# Editing a minibinder against ribosomal RNA small subunit methyltransferase I

The starting design was a 65-residue minibinder that laid two helices against ribosomal RNA small subunit methyltransferase I from Mycoplasmopsis pulmonis. All structures and verdicts on binding here came from computed interfaces, with no experiment to support them.

Target sequence: MAKIYIVGTPIGNLSDITLRALETLKKVDYIACEDTRVSKILLNHYQINKPLFSYHKFNEKSKLNYIFELVESGSDVALISDSGMPVISDPGFLLIREAKKKNIDLEVIPGVSAFSMAFVKSSFPLPFSFLGFLNDKTGKRKNELKKLSAGISYISYVSKYKLIQTLKDLKEVFGLNVEVFLTRELTKKFENDYTGTIDEIIDQLGESIKGEFTLIFFIKQA

Starting binder: HYDPRLRAFIRILQRHVAQYQREGFPPREKADLLDDLEELLLAAQNRGDRAGAAVARRMIAIVRQ

On binder helix 1, Phe9, Ile12, Leu13 and His16 gathered around the target's Tyr66, while Arg15 paired with the target's Glu69. Helix 2 offered an acidic face, with Asp35, Asp36 and Glu39 forming salt bridges to the target's Arg37, Lys63 and Lys40, respectively.

## Around the target's Tyr30 and Lys40

The first candidate, R5T, was predicted to be strongly deleterious. Binder Arg5 had made a backbone hydrogen bond to the target's Tyr30, and with threonine there the binder could not be placed reliably. A backbone bond need not depend on the side chain, so that contact did not explain the result.

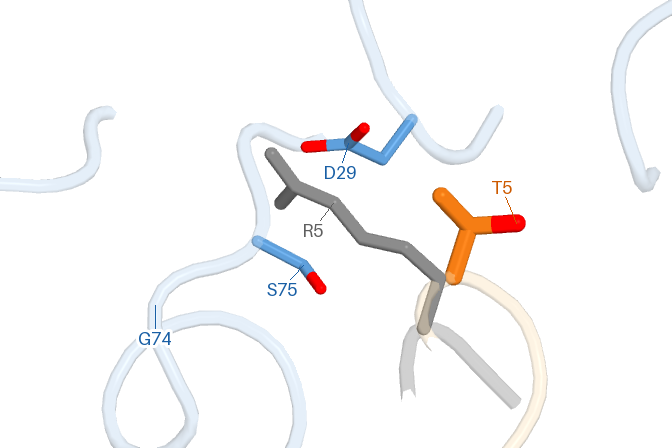
R5T is shown with the old side chain in gray, the new one in orange and target residues Asp29, Gly74 and Ser75 in blue. The close-ups each come from a single predicted structure, whose polar contacts are dashed; the text goes by what most predictions agree on, which may be fewer bonds.

L6Y+E39L was predicted to be very harmful. Binder Leu6 had only grazed the target's Tyr30, whereas Glu39 had paired with target Lys40 and rested on Leu52. The edited binder had no convincing docked position. Crowding by tyrosine or a nonpolar leucine beside the lysine could have been responsible, but the edits were not tested separately.

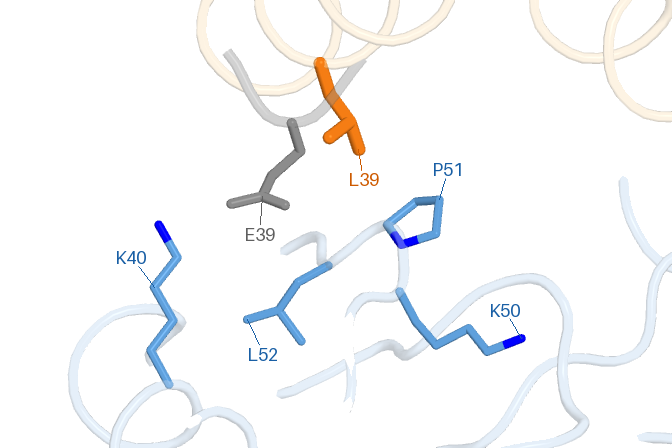
E39L is shown among target residues Lys40, Lys50, Pro51 and Leu52.

For H16R+E39N, the predicted effect was beneficial, and this candidate became the running best. Arg16 lay against the target's Tyr66, though without histidine's hydrogen bond in this model. Asn39 stayed on target Leu52 and replaced the salt bridge to Lys40 with a hydrogen bond.

Other binder residues shifted too. Leu6 met the target's Pro51, Asp32 traded its bond to target His56 for links to Ser54 and Lys63, and Asp36 left target Phe53 and the Ser54 backbone. This rearrangement may have improved the fit, but neither edit could be credited alone.

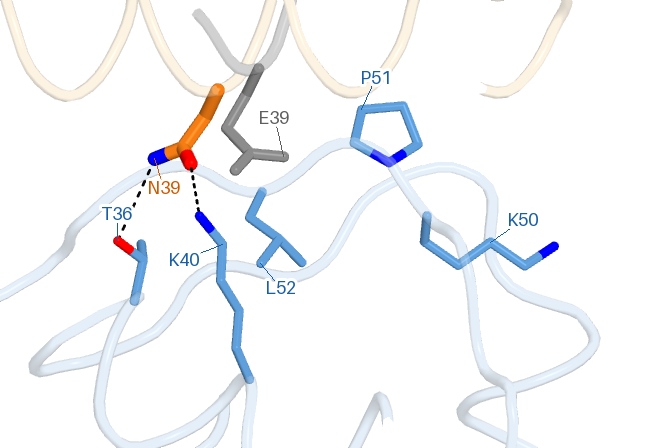
E39N appears with target residues Thr36, Lys40, Pro51 and Leu52.

## The target's aromatic patch and its surroundings

R15Y+D36W, made on that new running best, was predicted to be severely deleterious. Binder Arg15 had formed a salt bridge with the target's Glu69, and Asp36 had paired with target Lys63 while touching and hydrogen-bonding to Tyr66. No trustworthy arrangement emerged afterward. Both edits exchanged a matched charge for a bulky ring, so lost attraction and crowding were each plausible causes.

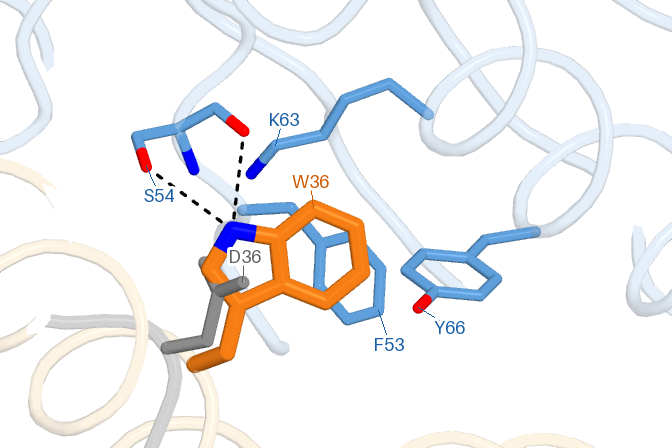
D36W is drawn beside target residues Phe53, Ser54, Lys63 and Tyr66.

F9D+D36Q came out as highly harmful in the prediction and left the binder's placement uncertain. Binder Phe9 had nestled among the target's Tyr30, Phe53 and Tyr66, where a charged aspartate would be expected to shed water with little compensation. However, glutamine at binder position 36 also removed the charge facing target Lys63, so the damage could not be assigned to F9D alone.

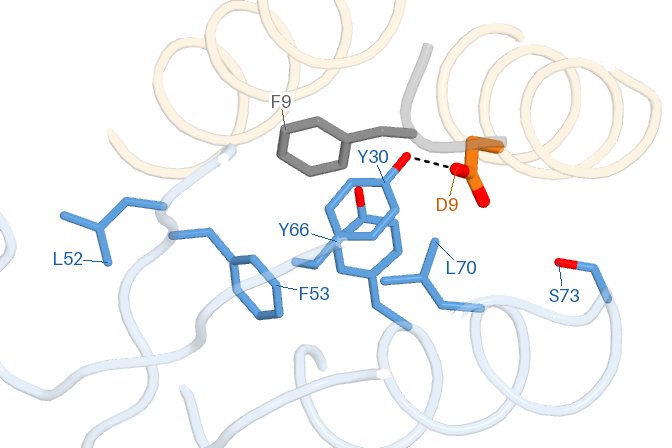
F9D is shown with target residues including Tyr30, Phe53, Tyr66 and Leu70.

R5T was then tried on the design carrying H16R+E39N, and there it was predicted to be helpful. It joined the running best. Thr5 made the same backbone hydrogen bond to the target's Tyr30 as Arg5 had, so the contacts offered no clear reason for the gain. The contrast with the first candidate showed that an edit's predicted effect could reverse when the rest of the sequence changed.

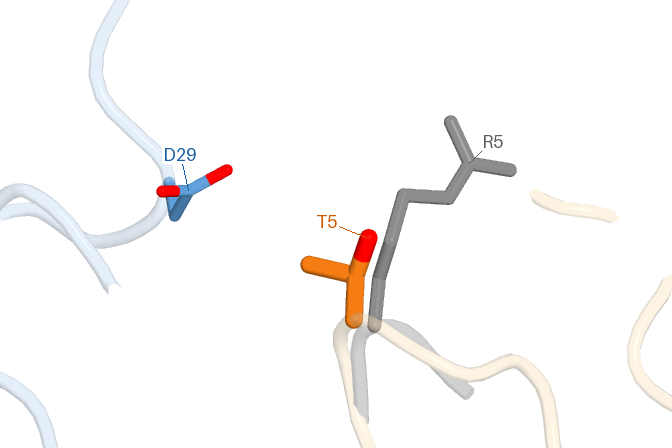
R5T appears next to target residue Asp29.

D35E was predicted to be neutral and was not kept. In the running best, binder Asp35 hydrogen-bonded to the target's Thr36, and glutamate did the same, although binder Asn39 slipped off target Leu52. The site apparently had room for an acid of either length.

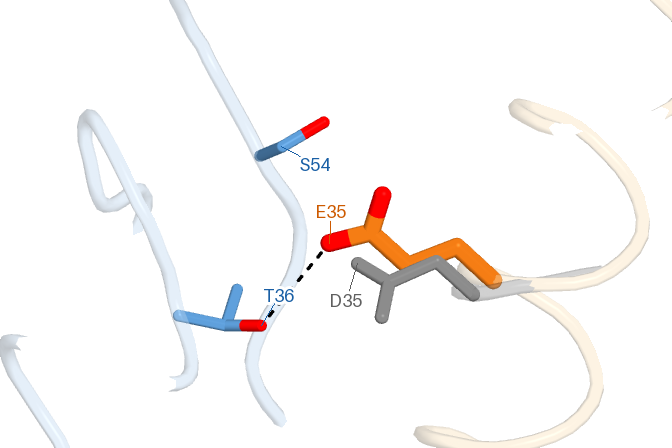
D35E is drawn with target residues Thr36 and Ser54.

## Binder helix 1 along the target's helix

A8P was predicted to be beneficial and was carried forward. Binder Ala8 had scarcely reached the target's Leu70 and Ser73, whereas the proline ring settled against both. Proline usually disrupts a helix because it lacks a backbone amide hydrogen, but it is better tolerated near the helix's beginning. Here it probably filled a small gap at little structural cost.

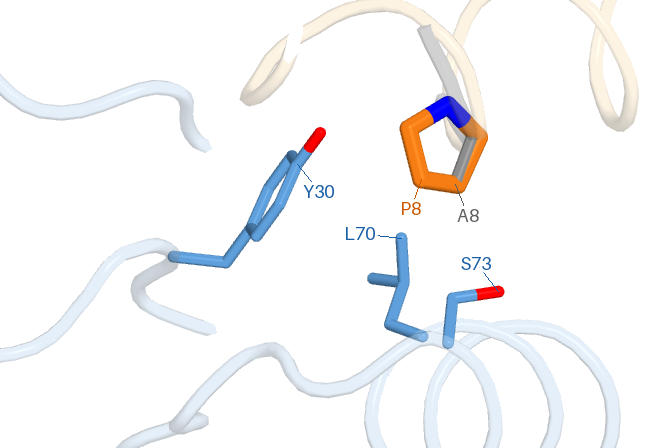
A8P is shown beside target residues Tyr30, Leu70 and Ser73.

With I12N, the predicted effect was strongly deleterious. Binder Ile12 had spanned the target's Tyr66, Glu69 and Leu70, but asparagine retained only Tyr66. Binder Pro8 also lost target Ser73, while Leu13 lost its packing and Arg16 its hydrogen bond with Tyr66. New contacts from binder Thr5 and Phe9 did not compensate, suggesting that the branched hydrophobic side chain had helped seat the whole helix.

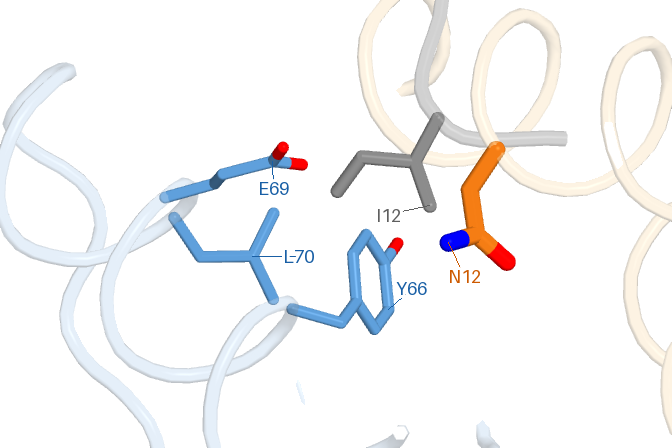
I12N appears with target residues Tyr66, Glu69 and Leu70.

R16K was predicted to be harmless, with no gain, so arginine stayed. In the running best, Arg16 both lay against and hydrogen-bonded to the target's Tyr66. Lysine kept the packing without the bond, while binder Arg11 picked up links to target Glu69 and Ser73. Either the bond mattered little or those new contacts offset its loss.

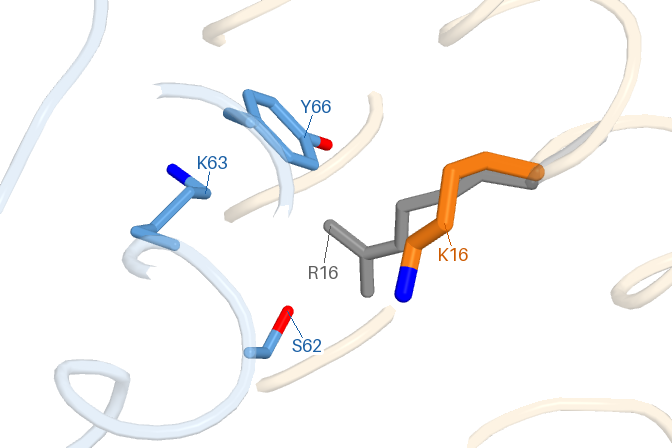
R16K is drawn near target residues Ser62, Lys63 and Tyr66.

## Binder helix 2 and the surface shared with helix 1

The D32Q candidate was predicted to be harmful. Binder Asp32 had hydrogen-bonded to the target's Ser54 and Asn59 and formed a salt bridge with Lys63. The longer, uncharged glutamine merely brushed target His56, Phe58 and Asn59. Binder Arg16 also came away from target Tyr66, and Asn39 lost its bond to target Lys40. A short carboxylate seemed to suit this polar cluster and to steady contacts beyond it.

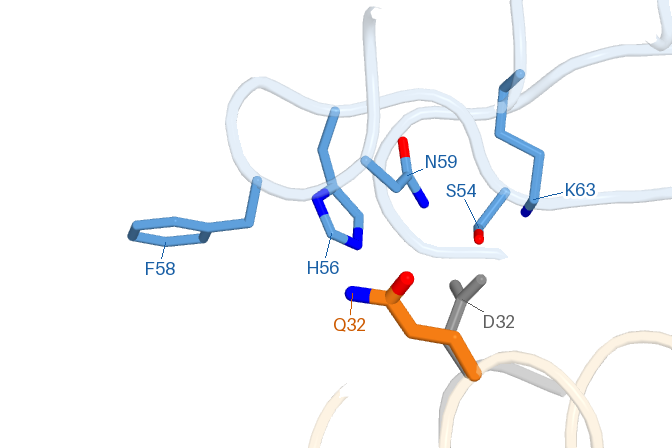
D32Q is shown among target residues Ser54, His56, Phe58, Asn59 and Lys63.

N46T had a neutral predicted effect and was set aside. Threonine rested on the target's loop residue Asn49, which binder Asn46 had only skimmed. Meanwhile, target Tyr66 lost its hydrogen bond from binder Arg16 and its packing with Asp36. Closer contact at the edge may have been balanced by a looser center.

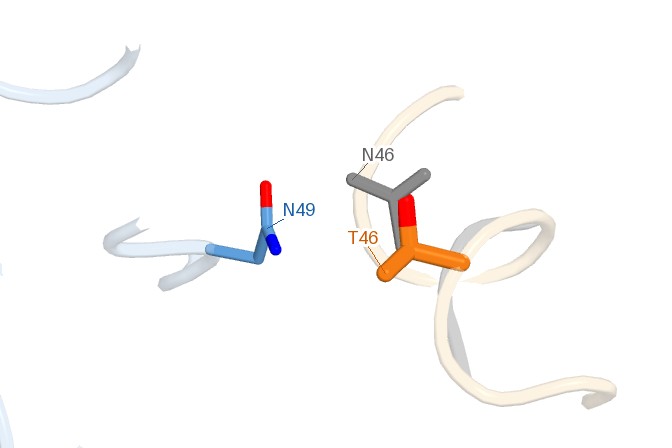
N46T appears beside target residue Asn49.

D36S was predicted to be deleterious. Binder Asp36 had linked the target's Lys63 and Tyr66, but serine made only glancing contact with them and with Phe53. The hydrogen bond from binder Arg16 to Tyr66 disappeared as well. This edit isolated position 36 and suggested that a small hydroxyl could not supply aspartate's charge and reach.

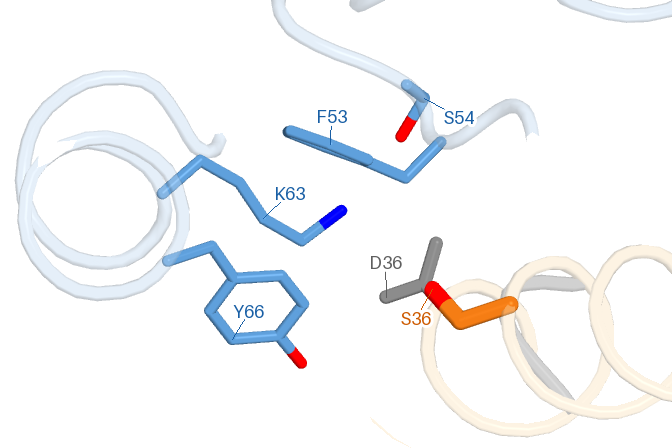
D36S is drawn with target residues Phe53, Ser54, Lys63 and Tyr66.

For R16W, the predicted result was very harmful. Tryptophan leaned on the target's Ser62 and Tyr66 without arginine's hydrogen bond, but lysine had lacked that bond at no cost, making bulk the likelier problem. On helix 2, binder Asp32 abandoned target Ser54 and Lys63 for His56, and Asp36 regained its bond to the Ser54 backbone. The large ring may thus have pushed the polar network back toward its starting arrangement.

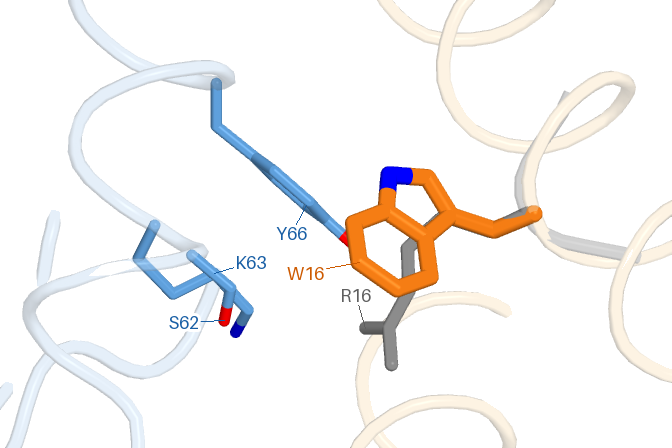
R16W is shown next to target residues Ser62, Lys63 and Tyr66.

N39Q was predicted to be neutral, leaving the running best unchanged. Binder Asn39 had hydrogen-bonded to the target's Thr36 and Lys40 and touched Leu52. Glutamine lay against Thr36 and Leu52 without those bonds, while binder Arg11 bonded to target Ser73 and Asp32 settled against target Asn59. The hydrogen bonds at position 39 therefore appeared replaceable.

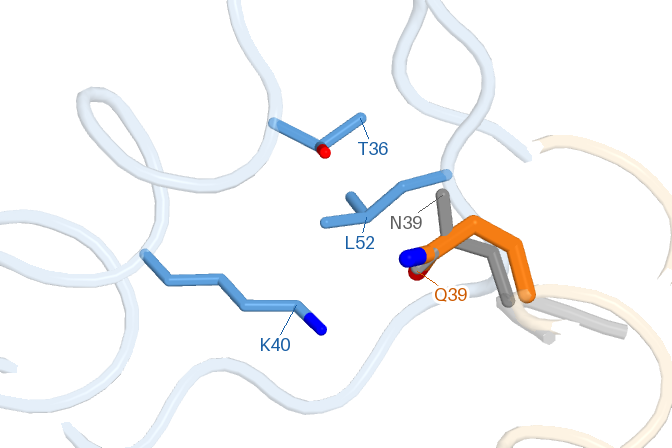
N39Q appears with target residues Thr36, Lys40 and Leu52.

## The interface as a whole

The best design overall carried R5T+A8P+H16R+E39N. Together these edits were predicted to be strongly beneficial relative to the start, and the interface was modelled with confidence.

Final binder: HYDPTLRPFIRILQRRVAQYQREGFPPREKADLLDDLENLLLAAQNRGDRAGAAVARRMIAIVRQ

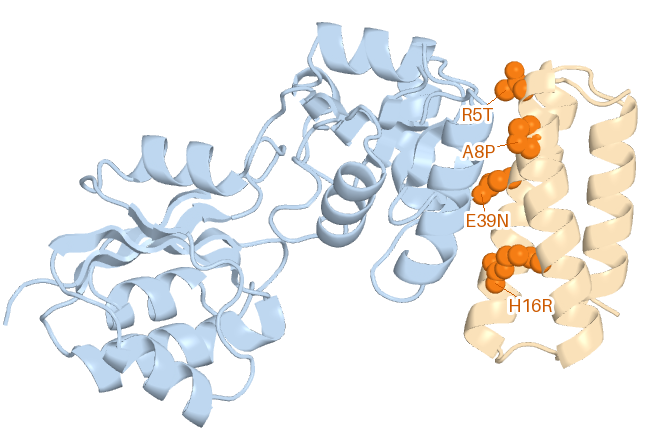
The final complex is shown with the target in pale blue, the binder in pale orange and the side chains that differ from the start as orange spheres.

On binder helix 1, the predictions favored a hydrophobic face over the target's Tyr30, Phe53, Tyr66 and Leu70. Ile12 had the clearest support, with proline preferred to alanine at position 8, while aromatic Phe9 and positive Arg15 were tested only in paired edits. Position 16 suited a long, flexible arginine or lysine, and Thr5 was favored only once H16R+E39N was present.

On helix 2, the predictions favored aspartates at positions 32 and 36, facing the target's Lys63. There was more freedom elsewhere: either acid at 35, either amide at 39, and asparagine or threonine at 46. They argued against a polar amide at 12, tryptophan at 16, and removing the negative charge at 32 or 36.